Redesigning a minibinder along the edge of a thioesterase sheet

A phenylalanine sat at the end of an accessible beta strand, offering a partner both an aromatic ring and a stretch of backbone to pair with. It belonged to the target, a thioesterase from Bacillales, and the prospective partner was a 78-residue minibinder. All structures and effects described here came from computational predictions of the interface, with nothing measured.

Target sequence: MKTIPDVDVYVRFCETDAGGHVSNTSYFCYLEEARTKFFTDIHFGFEQANEERSFILARTECDFIAQAYAAQTLTVKSWIEHIGTKSFTLLHEIYEKKTDTLLARGRAVVVCFNFIEQRSVGIFPELRRTLREYIDTGSAQEV

Starting binder: GPNEPGKSIRVDIDIDARGPLPLFTIRVRARTPQDLDAVAELARRVLYALGWEVVSDRAVPASPDGTEVTVNASARRR

Computed backbone of the complex, before any changes:
Amino acid sequence: MKTIPDVDVYVRFCETDAGGHVSNTSYFCYLEEARTKFFTDIHFGFEQANEERSFILARTECDFIAQAYAAQTLTVKSWIEHIGTKSFTLLHEIYEKKTDTLLARGRAVVVCFNFIEQRSVGIFPELRRTLREYIDTGSAQEV
Amino acid sequence: GPNEPGKSIRVDIDIDARGPLPLFTIRVRARTPQDLDAVAELARRVLYALGWEVVSDRAVPASPDGTEVTVNASARRR
Repeated sequence: MKTIPDVDVYVRFCETDAGGHVSNTSYFCYLEEARTKFFTDIHFGFEQANEERSFILARTECDFIAQAYAAQTLTVKSWIEHIGTKSFTLLHEIYEKKTDTLLARGRAVVVCFNFIEQRSVGIFPELRRTLREYIDTGSAQEV
Repeated sequence: GPNEPGKSIRVDIDIDARGPLPLFTIRVRARTPQDLDAVAELARRVLYALGWEVVSDRAVPASPDGTEVTVNASARRR
């Protein structure tokens, strides 16, 4: 079983609000950065997509647990939570790297999509095989 | 602030790409009332991260208590 590599993100001052805390928007950007790196690593990124064989993000969620500040390094950990027929779900946790403090939990639902036909499609066979390499049979579910 | 402990935000994204520019419906759901301008900014940044540049957007309340907001956006591939 493969593990999705952690992604470290350096928090810049412009990513904080007037209170000095990382904004909601910035947390979602960190989650997206981790997803994009994973998709690139498995050769399912924007560069490999075409109009008939693509994907969309149907849902993204973030539960805020603790605050983060400029000049910290955050670690985004990622797992596959579920592989469905047309979609798969990624789970994320964001930690402050120095203290190992949990700051946020994220979840994303990615849907395989055909832009020519304007409809969701089944997970492409090669992608499904690759995603299965990252499933822990005791912690993830597949339909 | 907006990332206070115990809060969560859910963003649901739907696309209609049949016209000359794809149209996105972004539904933001939270546990506390949301500022429309802040939600519009969140929607624009989420779409940008997905490879879309928003051309126009409009955020409107989707619930009386302000905890649900809909953003309608048109965008082009960046």

That phenylalanine was the target's Phe64. The binder's first strand, Lys7 to Ile13, formed backbone hydrogen bonds with target Phe64, Cys62, Thr60 and Ala58, while its helix rested against target Thr25, Phe28, Glu32 and Leu57. Each variant changed the best binder so far, called the incumbent.

For Arg45 to Leu with Arg77 to Asp, predicted binding was far lower. In the binder's helix, Arg45 had leaned on target Thr25, while Arg77, in the last strand, only grazed target Phe46 and Ser54. Together the changes made the binder more negative, but the variant could not be placed reliably, leaving the cause open.

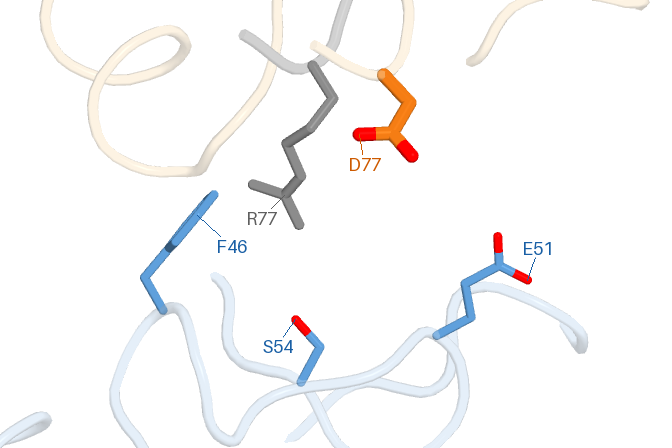
Arg77 to Asp near target Phe46, Glu51 and Ser54, with the old side chain gray, the new one orange and target residues blue. Here and below, any dashes link polar atoms that lie close in one sampled model; the text follows the consensus of the predictions, so the two can differ.

According to the prediction, Asp12 to Asn with Leu50 to Phe made the binder much worse at holding the target. Asp12 had formed a salt bridge with target Arg59, whereas neutral Asn hydrogen-bonded to target Glu61. In the helix, the bulkier Phe50 kept target Leu57 and also reached Glu32 and Arg35. The strand pairing slipped by two residues, putting binder Ile9 opposite target Phe64. Either the lost charge or the added bulk could have caused the slip.

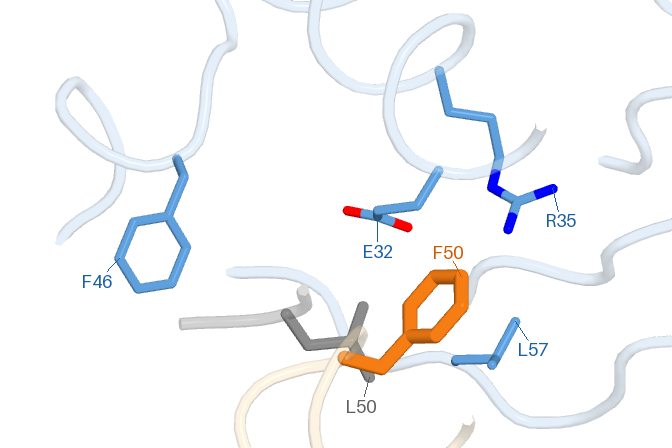
Leu50 to Phe beside target Glu32, Arg35, Phe46 and Leu57.

Arg10 to Tyr weakened predicted affinity for the target. This strand arginine had lain against target Arg59 and Glu61. Tyrosine removed the like-charge encounter with Arg59 but touched only Glu61. Perhaps arginine's attraction to the glutamate and its broader packing outweighed the repulsion.

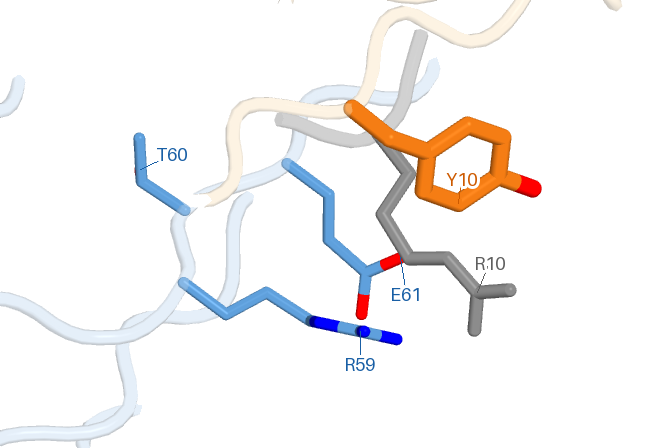
Arg10 to Tyr across from target Arg59, Thr60 and Glu61.

Under Asn3 to Asp with Ile9 to Val, modelled binding was worse. In the binder's opening loop, Asn3 had hydrogen-bonded to the backbone of target Val22 and touched Tyr27 and Phe64. Asp lost those contacts and bonded to target Asn24, near the like charge of target Asp17. The shorter Val9 kept target Phe28 and Phe64 but lost Asn24. Either change could have been costly.

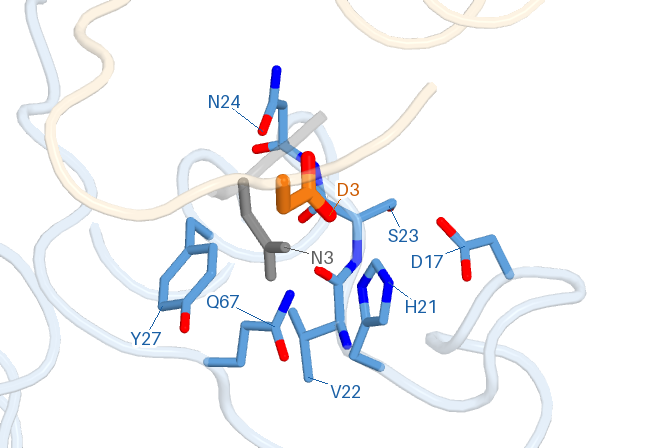
Asn3 to Asp among target Asp17, Val22, Ser23, Asn24 and Tyr27.

Pro5 to Thr with Leu42 to His seemed to leave predicted affinity far lower. Pro5, in the opening loop, had rested on target Ile65, and Leu42, in the helix, on target Thr25 and Phe28. No dependable complex emerged. A looser loop or a polar ring against the target's phenylalanine might have been responsible.

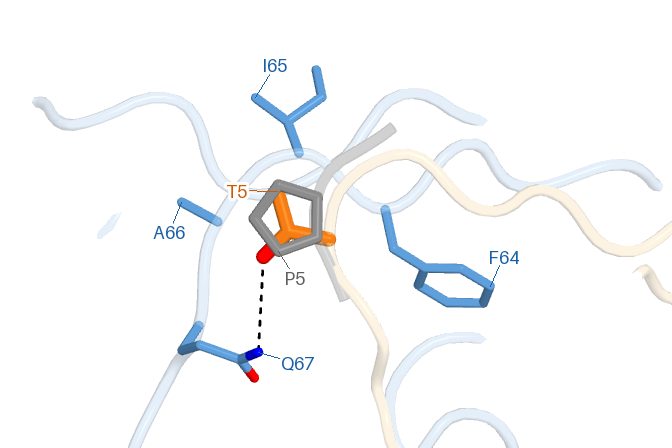
Pro5 to Thr near target Phe64, Ile65, Ala66 and Gln67.

For Ile9 to Thr alone, computed binding was far lower, and the binder's position became uncertain. Ile9 had nestled against target Asn24, Phe28 and Phe64. Threonine suits strands well, so the likelier trouble was a smaller side chain bringing a hydroxyl to two aromatic rings. The similarly sized but nonpolar valine had at least kept both ring contacts.

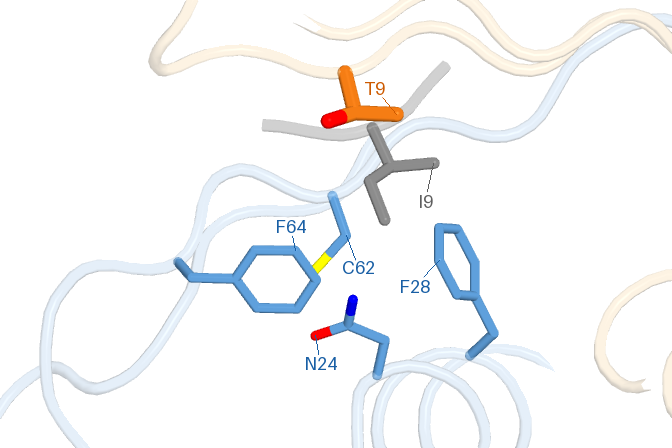
Ile9 to Thr, laid onto the earlier pose, with target Asn24, Phe28, Cys62 and Phe64.

According to the prediction, Gly6 to Asp with Ile15 to Leu loosened the binder's hold. These positions flanked the pairing strand. Gly6 had made a backbone hydrogen bond to target Phe64, but Asp found no lasting contact. Leu15, branched differently from isoleucine, kept target Phe113 and Phe115 but lost Ile56. Either loss might have mattered.

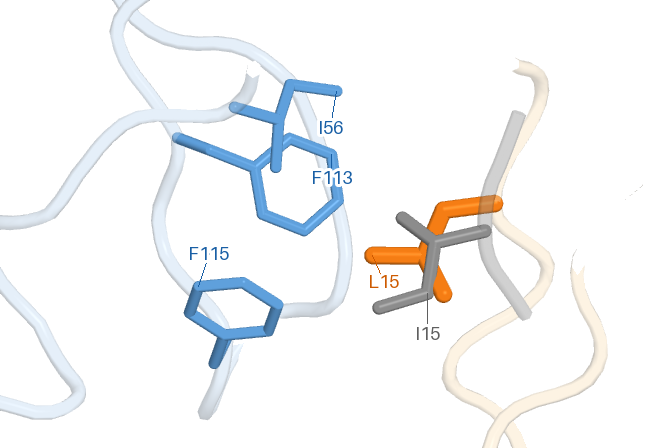
Ile15 to Leu beside target Ile56, Phe113 and Phe115.

Leu42 to Lys sharply weakened predicted affinity, and no trustworthy arrangement of the two proteins was found. Leucine had covered target Thr25 and Phe28, a surface that probably offered little compensation for burying a charge. That reading also fitted the earlier variant with histidine here.

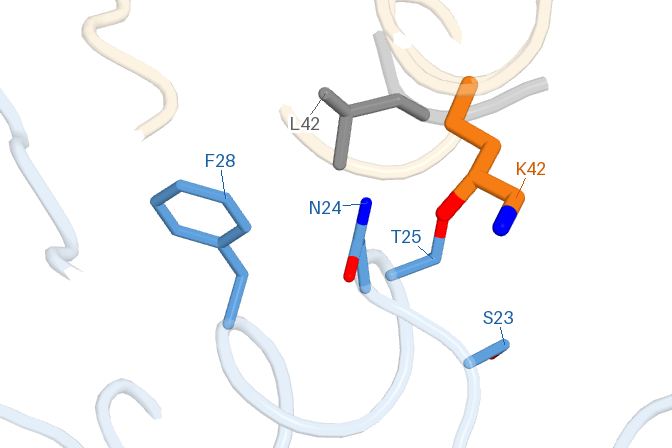
Leu42 to Lys near target Ser23, Asn24, Thr25 and Phe28.

Under Arg45 to Tyr, modelled binding was essentially unaffected. This helix position exchanged a contact with target Thr25 for one with Cys29, a turn along the target's helix, suggesting that its positive charge was dispensable. The starting design remained the incumbent.

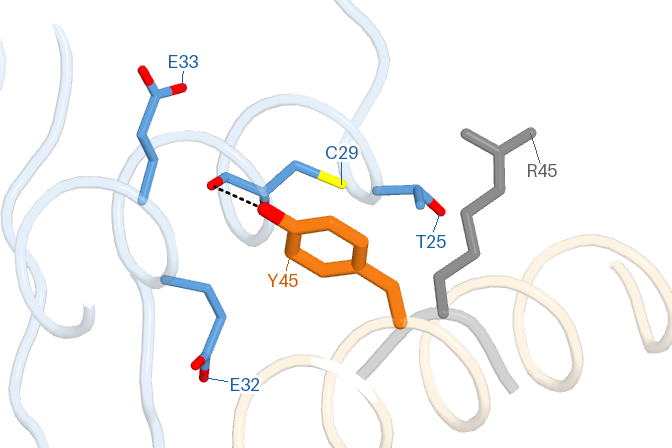
Arg45 to Tyr facing target Thr25, Cys29, Glu32 and Glu33.

Gly6 to Leu appeared to leave predicted affinity far higher, and this variant became the incumbent. Leucine kept the backbone bond to target Phe64 and added packing against target Ile65, which glycine had no side chain to supply. Nearby, binder Asn3 gained a hydrogen bond to target Arg105 and binder Lys7 one to target Asn24, although binder Ile15 lost target Phe113. The nonpolar contact may have settled the loop in a way aspartate had not.

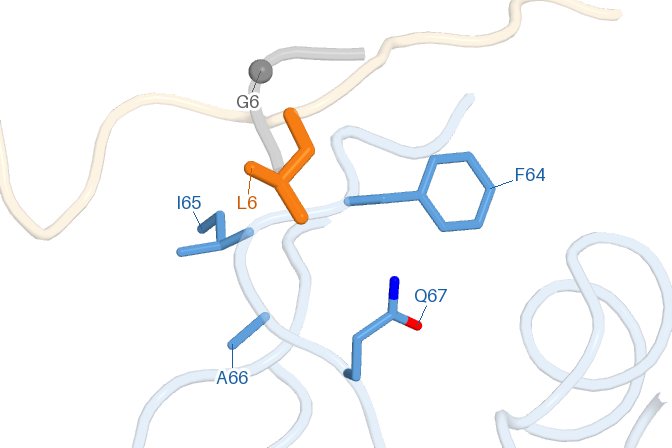
Gly6 to Leu alongside target Phe64, Ile65, Ala66 and Gln67.

For Ala17 to Pro, expected binding was far lower than the new incumbent's. In the loop after the pairing strand, Ala17 had touched target Phe115 and hydrogen-bonded through its backbone to target Gln118. Proline touched both and Phe113 too, but that bond vanished, as did one from binder Ile15 to Gln118. Its rigid ring and missing amide hydrogen probably cost more than the packing returned.

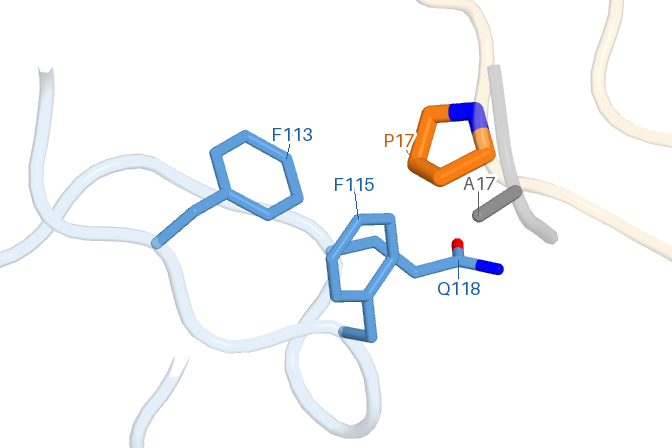
Ala17 to Pro with target Phe113, Phe115 and Gln118.

According to the prediction, Leu50 to Met made the binder no better or worse at holding the target. Flexible, nonpolar methionine preserved the helix's contact with target Leu57 and also reached Ile56. The extra reach brought no evident benefit, and leucine stayed.

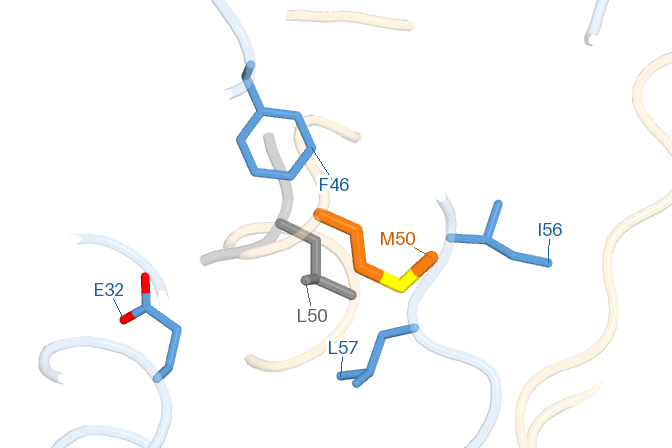
Leu50 to Met near target Glu32, Phe46, Ile56 and Leu57.

Ser8 to Asn greatly weakened computed affinity. In the incumbent's strand, Ser8 had hydrogen-bonded to target Asp63. Asparagine instead paired its backbone with target Phe64, the binder shifted, and its Leu6 lost the backbone bond to that residue. A new salt bridge from binder Arg10 to target Glu61 did not compensate. The short serine may have helped align the strands.

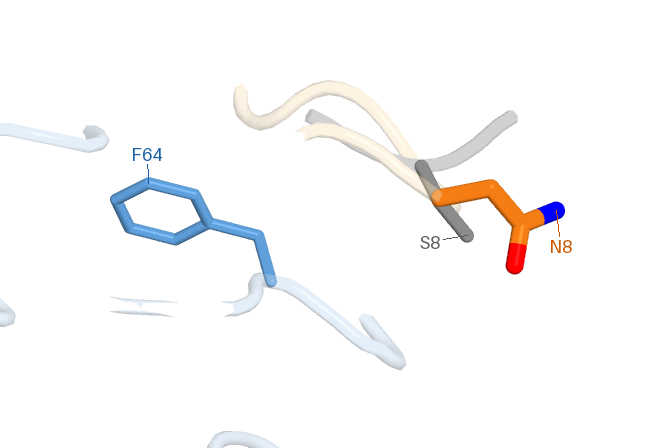
Ser8 to Asn beside target Phe64, with the old binder laid onto the new pose.

Under Leu6 to Pro with Asp57 to Ser, predicted binding was much worse. Proline still touched target Ile65 but lost the backbone bond to Phe64, and the neighbouring hydrogen bonds to target Arg105 and Asn24 disappeared. Binder position 57, in the third strand, had no persistent target contact in either form. Proline was therefore the likelier cause, though it was not tested alone.

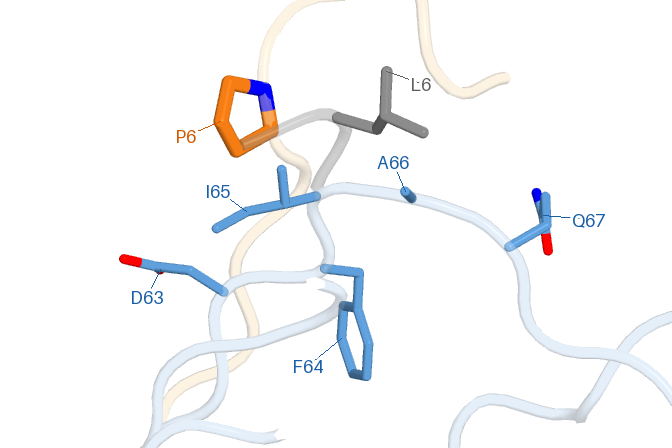
Leu6 to Pro along target Asp63, Phe64, Ile65, Ala66 and Gln67.

Ile13 to Arg with Pro22 to Ala seemed to leave modelled affinity higher, and both changes joined the incumbent. Arg13 kept the backbone bond to target Ala58 while trading packing on Leu57 for Ile56 and Ala58, plausibly through its long hydrocarbon stem. Binder position 22, in the second strand, had no regular target contact before or after. The binder also shifted, its Leu6 giving up the backbone bond to target Phe64 to lie against that residue and Asn24. Neither change could be credited separately.

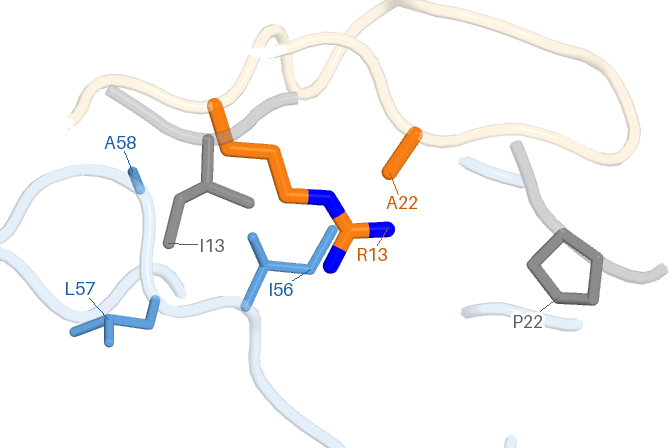
Ile13 to Arg and Pro22 to Ala, with target Ile56, Leu57 and Ala58.

For Gly1 to Ser with Lys7 to Arg, predicted binding was steady. At the binder's tip, Gly1 had only brushed target Ile65 and Ala66, whereas serine paired with the backbone of the first and touched the second. Arg7 preserved lysine's charge and backbone bond to target Phe64. Binder Arg18 lost its packing on target Gln118, possibly offsetting the gains, and neither change was kept.

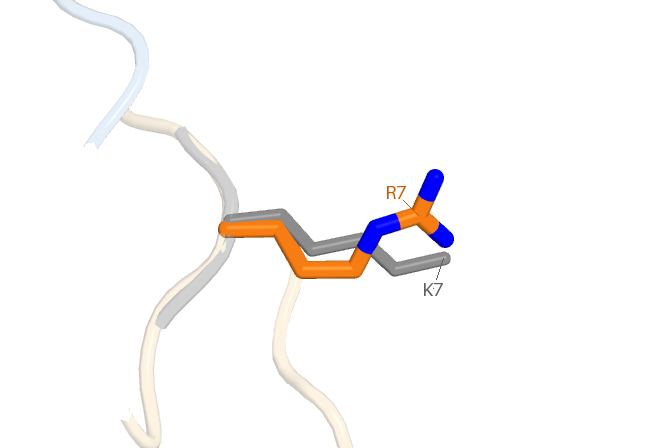
Lys7 to Arg, with no target residue close enough to be drawn.

According to the prediction, Val11 to Leu with Arg31 to His left the binder's hold about the same. Leu11 retained the strand's packing and backbone bond with target Thr60 and extended to Phe28. In a binder loop, His31 lost arginine's glancing contact with target Phe64. There was apparently room for a larger side chain at position 11, but the incumbent stood.

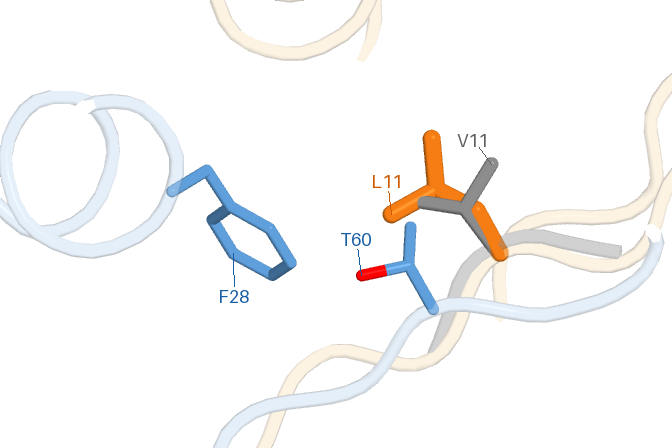
Val11 to Leu with target Phe28 and Thr60.

Arg77 to Val left predicted affinity much as it was and was not adopted. Neither side chain, out on the binder's last strand, engaged the target consistently, which probably explained why removing the charge mattered so little.

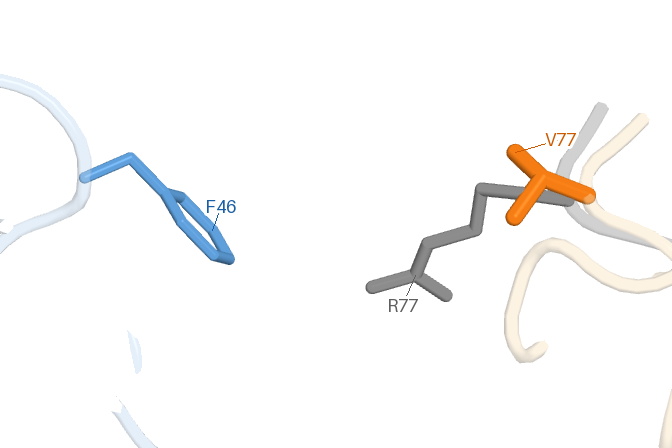
Arg77 to Val near target Phe46.

The best design overall carried Gly6 to Leu, Ile13 to Arg and Pro22 to Ala. It was predicted to bind far better than the start, with a confidently modelled interface.

Final binder: GPNEPLKSIRVDRDIDARGPLALFTIRVRARTPQDLDAVAELARRVLYALGWEVVSDRAVPASPDGTEVTVNASARRR

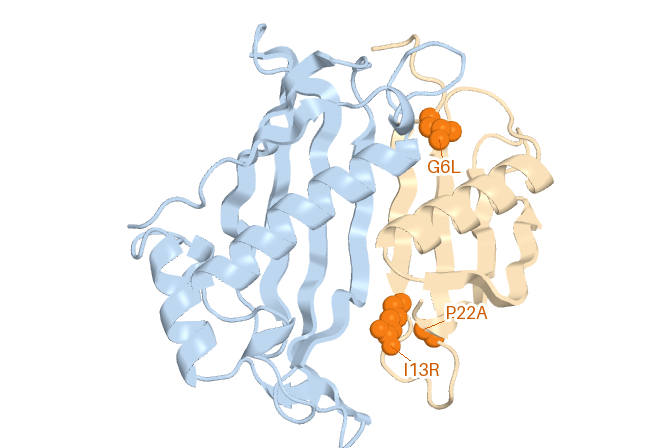
The whole final complex, with the target pale blue, the binder pale orange and the side chains that differ from the start as orange spheres.

Against this target, the predictions favored a strand pairing binder positions 7, 9, 11 and 13 with target Phe64, Cys62, Thr60 and Ala58. Nonpolar side chains suited the region around the target's Phe64 and Phe28: leucine at binder position 6, isoleucine at 9, and valine or leucine at 11. The strand's other face was best left polar, with Ser8 by target Asp63, Arg10 by target Glu61 and Asp12 bridging to target Arg59. Farther along, binder Ile15 and Arg13, the latter tested only with Ala22, covered target Ile56 and Ala58, and binder Arg18 reached target Gln118. The helix finished with nonpolar Val46 on target Phe28 and Leu50 on target Thr60.

The predictions disfavored a polar side chain at binder position 9, a charge at 42 in the starting pose, proline where a loop's backbone hydrogen-bonded to the target, and changes that pulled the strand out of register. Added contacts alone were a poor guide, and the favored designs gained nonpolar packing while keeping the central strand pairing intact.